# Fitting a nanobody to an RCK C-terminal domain

A phenylalanine, second from the end of the chain, is the landmark of this site on the RCK C-terminal domain-containing protein from a Poribacteria bacterium. The structures and binding changes described here are all computed, not measured.

Target: MEAEAVWELMGGAERIVVAKGKRVETFVPTEDTQESILKVVLGRSGSLRAPTVRTGDVFLVGYNAALYETEAPFV

Starting nanobody: DVQLVESGGGLVQPGGSLRLSCAASGFISSINKMGWFRQAPGKEREFIGSIDVRDGSTFYAVSEKGRFTISRDNSKNTLYLQMNSLRPEDTAVYYCAARIRSRGVLTIYWGQGTLVTVSS

In silico complex, binder last:
């Protein structure tokens, strides 16, 4: 899934939370944040990073145990 | 979309048993995992256990200690949670969850929850 399709999927979300090593970063998708979000949610191949989890209006991108918290065993 | 409706909650005395049900409807052919969570007053939502829809294998949180059993009726698309030897600490809203994978994205759907109160 490449940048245009990723934005169609995620651009309307309430929040996008991205794993960056041991930390997580939270974004609100807007036209102003689109480039910043795509830069961190796409891998080096230009495809959406794995895993990506949608729960309600929130996307969780990448893997970090703190990102998934108590839901980690279900991911 | 998937709709999940829990039922079977209620008031039960300590030491009692309850069986919760979760009926799945809608686009259910893509569900690959279902599970139970609970949220006690003032606490974060807690994972109880899950079942793989295809092979029926189960996985339980370490804290469960063998009092709870997860099962699923494939023909009715219904998930169950059998709870035995209930304690006041088990008082919580119990949630059903279903996981779908589509185009490399995992989507988790949640039910509205069913209240279990364990009290004398």
């Amino acid at each position: 899934m490449e940048a245009e399709a990723v934005w169609e999927l995620m651009g309307g979300a309430e929040r996008i939370v991205v794993a960056k090593g041991k930390r997580v970063e939270t974004f609100v998708p807007t036209e102003d944040t689109q480039e910043s979000i795509l830069k961190v949610v796409l891998g080096r191949s230009g495809s959406l990073r794995a895993p990506t989890v949608r729960t309600g209006d929130v996307f969780l991108v990448g893997y970090n145990a703190a990102l998934y918290e108590t839901e980690a065993p279900f991911v | 979309d998937v709709q999940l409706v829990e039922s079977g909650g209620g008031l039960v005395q300590p030491g009692g048993s309850l069986r919760l049900s979760c009926a799945a409807s809608g686009f259910i052919s893509s569900i690959n995992k279902m599970g139970w969570f609970r949220q006690a007053p003032g606490k974060e939502r807690e994972f109880i256990g899950s079942i793989d829809v295809r092979d029926g294998s189960t996985f339980y949180a370490v804290s469960e200690k063998g009092r709870f059993t997860i099962s699923r009726d494939n023909s009715k698309n219904t998930l169950y949670l059998q709870m035995n030897s209930l304690r006041p600490e088990d008082t919580a809203v119990y949630y059903c969850a279903a996981r779908i994978r589509s185009r490399g994205v995992l989507t988790i759907y949640w039910g509205q929850g069913t209240l279990v109160t364990v009290s004398s």

Numbering is sequential along each chain, not by an antibody scheme. That phenylalanine, target Phe74, rests against the binder's framework and its three variable loops, CDR1 to CDR3. CDR3 also pairs with the target strand running from Thr52 to Thr55. Each trial mutates the parent, the best design so far.

## Trial 1: K33F, F59G, L106M

Q: Binder Lys33 contacts target Phe74, Phe59 grazes target Pro73, and Leu106 pairs with the strand. Are these mutations likely to make the binder stickier?

A: No, likely far less sticky. No reliable bound structure emerges, so the cause is unclear.

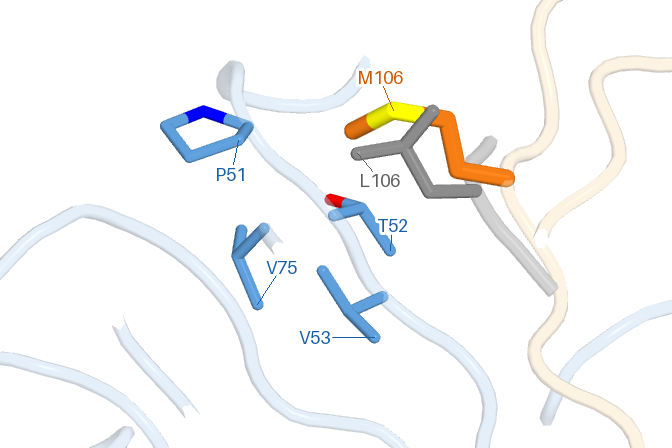
L106M overlaid on the parent's pose, old side chain gray and new orange, with target Thr52, Val53 and Val75 in blue. These views use one predicted model apiece and draw its polar contacts as dashes; the text follows the consensus of the predictions, so the two can differ.

## Trial 2: R99I, T107E

Q: In CDR3, Arg99 hydrogen-bonds to the backbone of target Phe74, and Thr107 leans on target Arg54. Does replacing them hurt or help?

A: It hurts predicted binding badly, leaving no dependable model. Isoleucine cannot supply arginine's hydrogen bond, which may contribute.

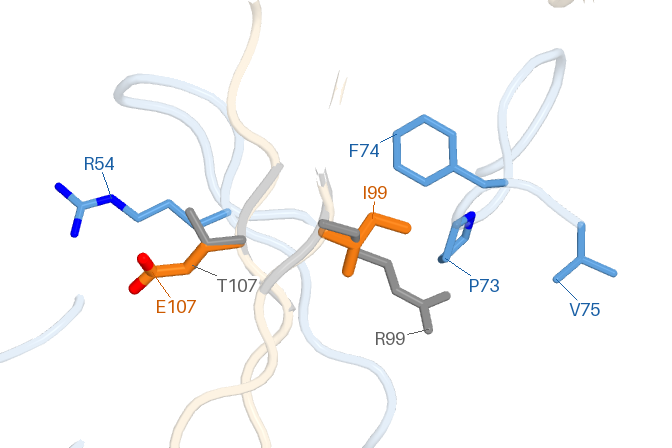
R99I and T107E with target Arg54 and Phe74.

## Trial 3: G35E, F59H, I108L

Q: Binder Gly35 and Phe59 skim target Phe74 and Pro73, respectively, while Ile108 nestles against target Val53 and Phe74. Do these mutations impair binding?

A: Yes, predicted binding is severely impaired, and the pose is uncertain. Glutamate may put an unwelcome charge beside the target's ring.

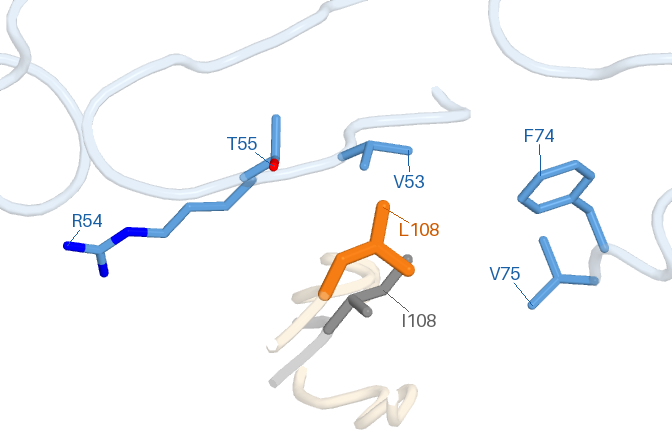
I108L with target Val53 and Phe74.

## Trial 4: I28T, R101D, R103P

Q: Binder Ile28 and Arg101 have no lasting target contact, and Arg103 touches target Met1. How would binding shift?

A: It would likely weaken sharply. No clear pose appears; proline and the loss of positive charge might disturb CDR3.

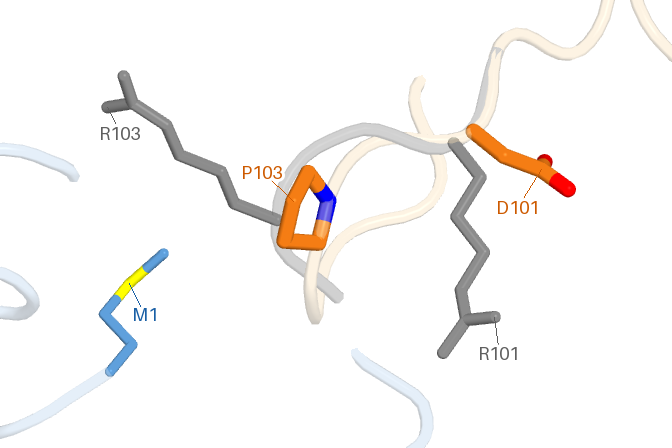
R103P and R101D with target Met1.

## Trial 5: M34F, V105N, I108D

Q: Binder Met34 brushes target Phe74, Val105 meets target Thr52, and Ile108 contacts target Val53 and Phe74. Is this variant likely to be stickier?

A: No, likely much less sticky, with no trustworthy pose. Polar replacements probably suit this largely nonpolar patch poorly.

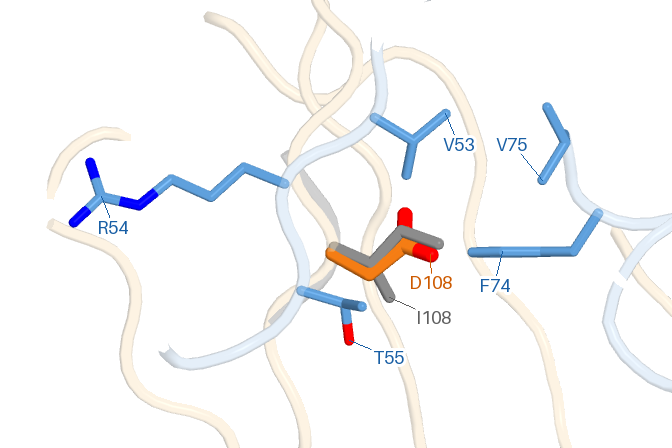
I108D overlaid on the parent's pose, with target Val53 and Phe74.

## Trial 6: R99L, L106E, I108L

Q: Binder Arg99 bonds to target Phe74, while Leu106 and Ile108 both lie against target Val53. Do these mutations hurt or help?

A: They hurt predicted binding. The complex is unresolved, but a lost hydrogen bond and a charge beside valine are plausible costs.

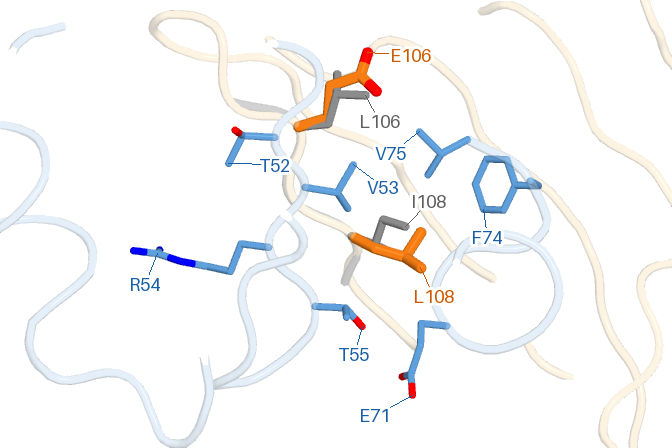
I108L and L106E with target Val53, Phe74 and Val75.

## Trial 7: K33I, M34I

Q: In CDR1, Lys33 rests on target Phe74 and Met34 just reaches it. Do two isoleucines impair binding?

A: No; predicted binding is about the same, and the parent stays. Binder Ile33 still touches the ring, suggesting that this contact needs no charge. Target Glu71 trades binder Phe37 for Ile108, and binder Arg45 loses its hydrogen bond to target Thr70.

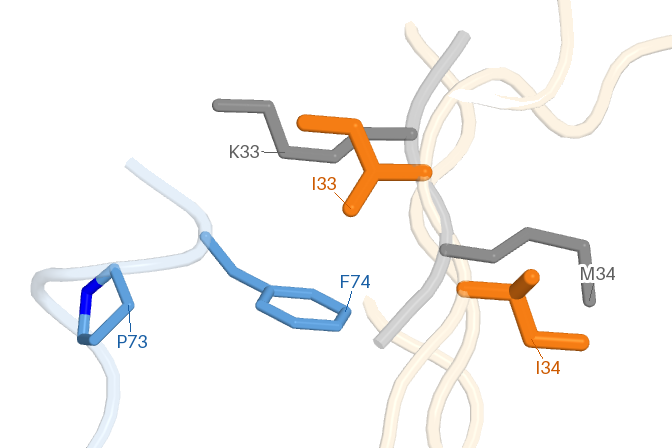
K33I and M34I with target Pro73 and Phe74.

## Trial 8: F59Y, A98Y, I108T

Q: Binder Phe59 and Ala98 lightly touch target Pro73 and Phe74, respectively, and Ile108 bridges target Val53 and Phe74. How would binding shift?

A: It would likely weaken greatly, with no settled pose. Tyrosine might crowd binder position 98, and threonine offers less nonpolar surface than isoleucine.

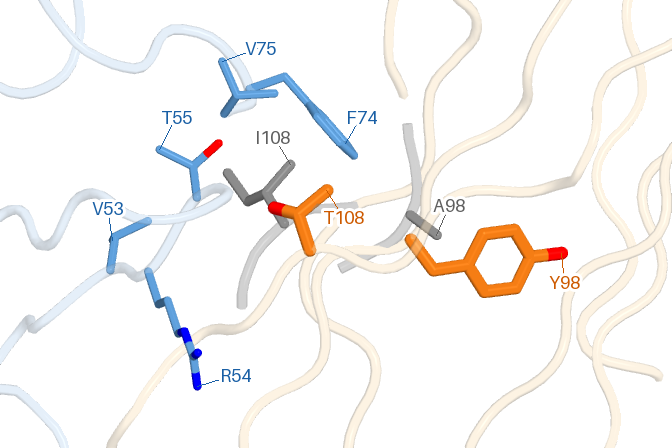
I108T and A98Y with target Val53 and Phe74.

## Trial 9: A98L, R99W, G104N

Q: Binder Ala98 grazes target Phe74, Arg99 bonds to it, and Gly104 skims target Thr52. Are larger residues likely to make the binder stickier?

A: No, likely less sticky. The placement is uncertain, though losing arginine's hydrogen bond is again a suspect.

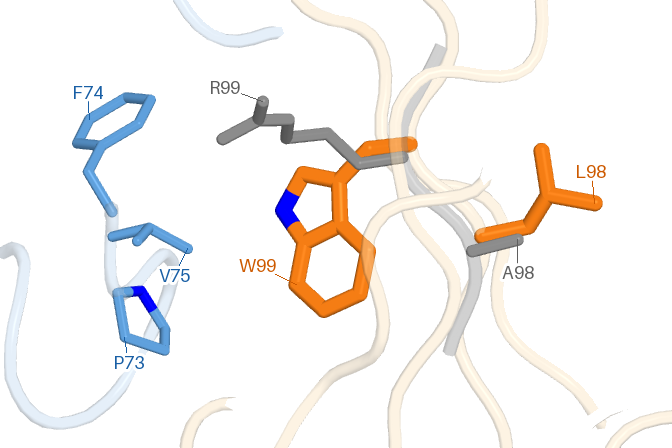
R99W and A98L with target Phe74 and Val75.

## Trial 10: I100N, G104A

Q: In CDR3, Ile100 has no stable target contact and Gly104 only brushes target Thr52. Does this pair hurt or help?

A: It helps predicted binding, and both mutations enter the parent. Neither position gains a contact, but binder Arg99 now bonds to the backbone of target Val75, and Ile108 pairs with target Gly56 and touches Glu71. Binder Phe37 leaves target Glu71, and Arg45 loses its bond to target Thr70. The loop may settle into a better shape.

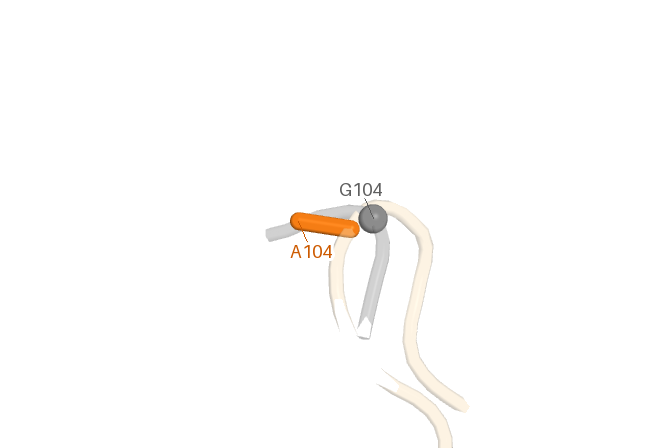
G104A, with no target residue close enough to draw.

## Trial 11: S29F, R99K, A104G

Q: Binder Ser29 makes no consistent contact, Arg99 bonds to target Phe74 and Val75, and Ala104 grazes target Thr52. Do these mutations impair binding?

A: Yes, predicted binding is impaired. Binder Lys99 holds target Phe74 but loses Val75, while binder Glu44 picks up target Thr70. Lysine may not replace arginine's broader bonding group, although undoing G104A could also matter.

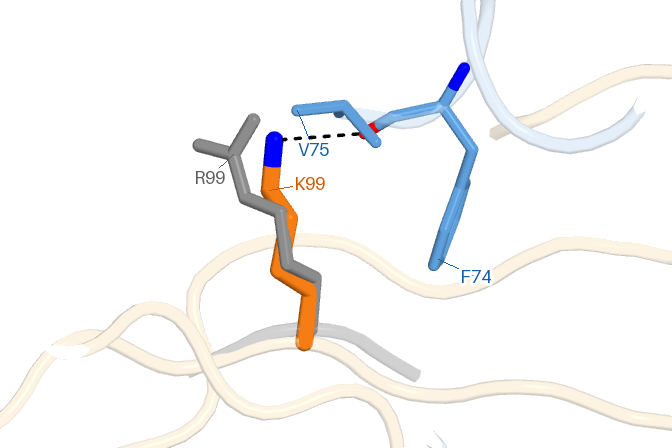
R99K with target Phe74 and Val75.

## Trial 12: S50R, F59V, L106Y

Q: Binder Ser50 touches target Phe74, Phe59 skims target Pro73, and Leu106 contacts target Val53 and Val75. How would binding shift?

A: It would likely weaken a great deal. Binder Arg50 still meets the ring, and Tyr106 keeps the strand pairing but loses target Val75. Binder Val59 lacks steady contact, and Ile108 loses target Gly56 and Glu71. Added bulk may push the surfaces out of alignment.

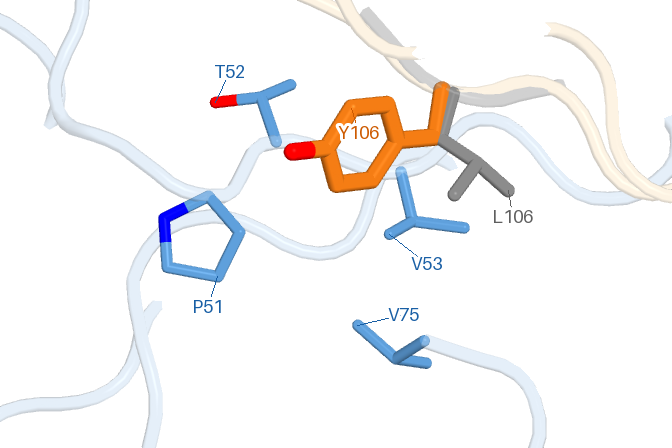
L106Y with target Thr52, Val53 and Val75.

## Trial 13: N32D, V105A, T107V

Q: Binder Asn32 has no regular target partner, while Val105 and Thr107 rest on target Thr52 and Arg54, respectively. Is this variant likely to be stickier?

A: No, likely far less sticky, and no reliable pose forms. Alanine may cover too little of the strand.

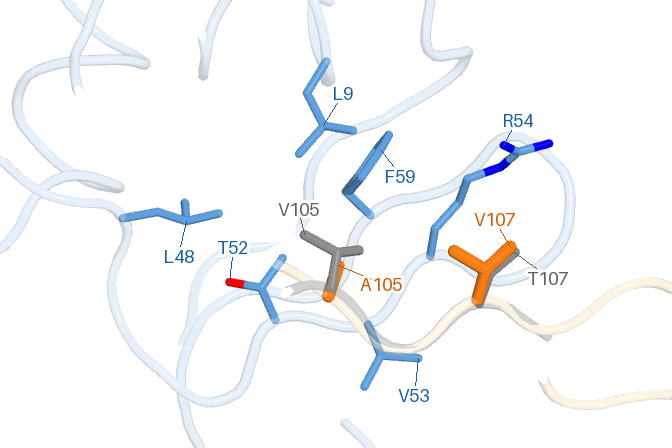
V105A and T107V with target Thr52, Val53 and Arg54.

## Trial 14: R99M, L106E, T107W

Q: Binder Arg99 grips the target's last two residues, Leu106 contacts target Val53 and Val75, and Thr107 meets target Arg54. Do these mutations hurt or help?

A: They hurt predicted binding severely, leaving the pose undefined. As in trial 6, losing arginine and placing charge among valines may be costly.

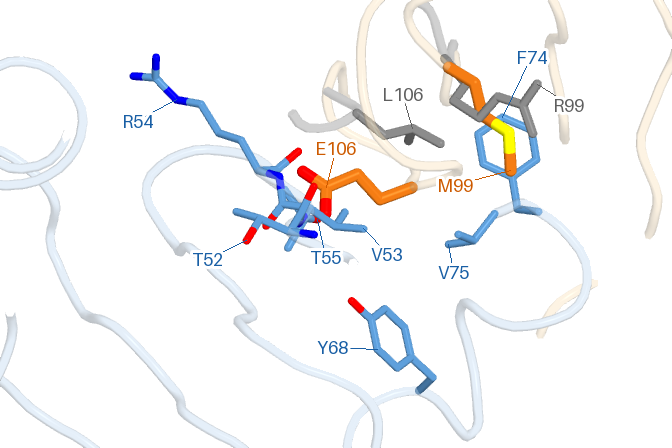
L106E and R99M overlaid on the parent's pose, with target Val53, Phe74 and Val75.

## Trial 15: I28V, D55S, L106I

Q: Binder Ile28 in CDR1 and Asp55 in CDR2 lack steady target contacts, while Leu106 pairs with the strand and touches target Val53 and Val75. Do these mutations impair binding?

A: No, they improve predicted binding, and all three carry forward. Binder Ile106 keeps the backbone bonds to target Thr52 and Arg54 but loses the valine packing, so the contacts do not explain the gain.

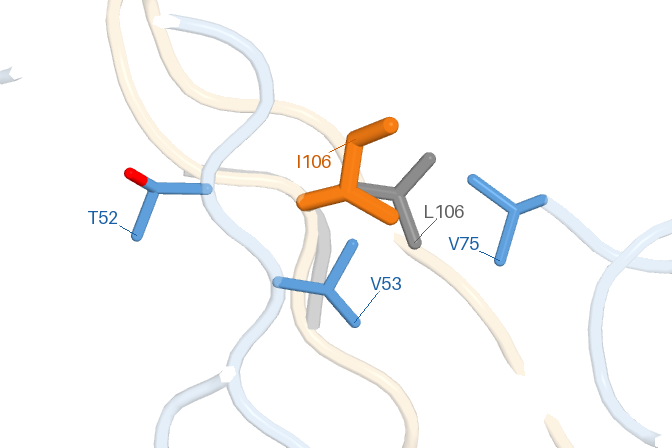
L106I with target Thr52, Val53 and Val75.

## Trial 16: A97F, A104V, I108K

Q: Binder Ala97 sits against target Phe74, Ala104 now touches target Met1, and Ile108 contacts target Val53, Thr55 and Phe74. How would binding shift?

A: It would likely weaken drastically, with no credible pose. Phenylalanine may take the space the target's ring needs, and lysine may bury a charge.

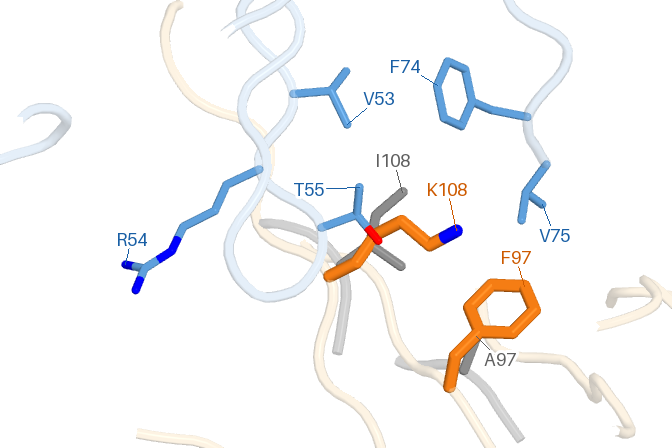
I108K and A97F with target Val53, Thr55 and Phe74.

## Trial 17: N32D, K33L, T107V

Q: Binder Asn32 has no steady contact, Lys33 lies on target Phe74, and Thr107 on target Arg54. Are these mutations likely to make the binder stickier?

A: Yes, likely stickier, and all are kept. Binder Leu33 and Val107 retain those contacts, perhaps with better-suited nonpolar surfaces. Binder Asp1 gains a salt bridge to target Arg54, and Ile106 reaches target Val53 and Val75. Binder Ser50 leaves the ring, and Arg99 loses its bond to target Val75. N32D and T107V also appear in trial 13, pointing to V105A as the problem there, although the parents differ.

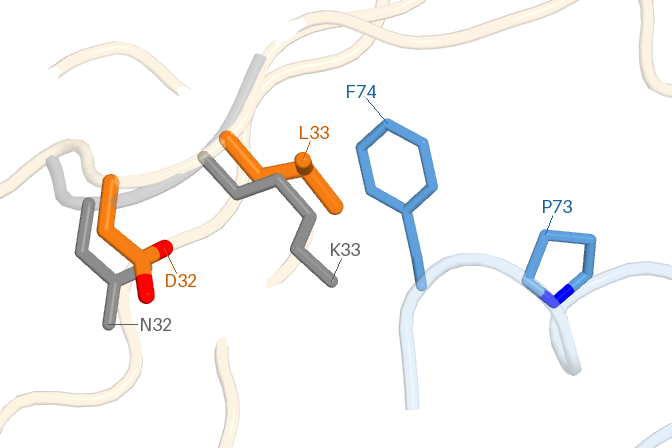
K33L and N32D with target Pro73 and Phe74.

## What this target wants

The best design comes from trial 17: DVQLVESGGGLVQPGGSLRLSCAASGFVSSIDLMGWFRQAPGKEREFIGSIDVRSGSTFYAVSEKGRFTISRDNSKNTLYLQMNSLRPEDTAVYYCAARNRSRAVIVIYWGQGTLVTVSS

It carries I28V, N32D, K33L, D55S, I100N, G104A, L106I and T107V. Its predicted binding is far better than the starting design's, with moderate confidence in the modelled interface.

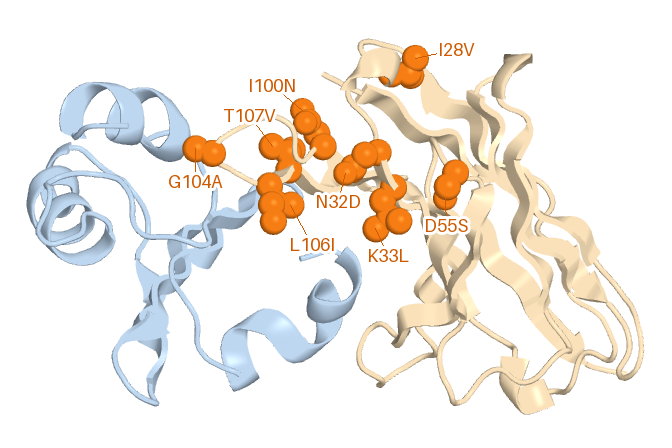
The final complex, target pale blue and binder pale orange, with side chains that differ from the start as orange spheres.

The predictions favor a largely nonpolar cradle for target Phe74, built from binder Leu33, Phe37, Phe47, a small Ala97 and Ile108. Binder Arg99 and Arg101 bond to the backbone at the target's end. Binder positions 105 to 108 favor valine and isoleucine, whose branched side chains suit a strand paired with the target's, while binder Trp110 bonds to target Thr55.

Because mutations come in groups, individual blame is tentative. Still, every variant replacing binder Arg99 or Ile108 fares worse, even with lysine or leucine, respectively. The predictions favor keeping both, and avoiding charge at binder positions 106 and 108, a smaller residue at 105, and added bulk at 35, 50, 97 or 98 around the target's ring.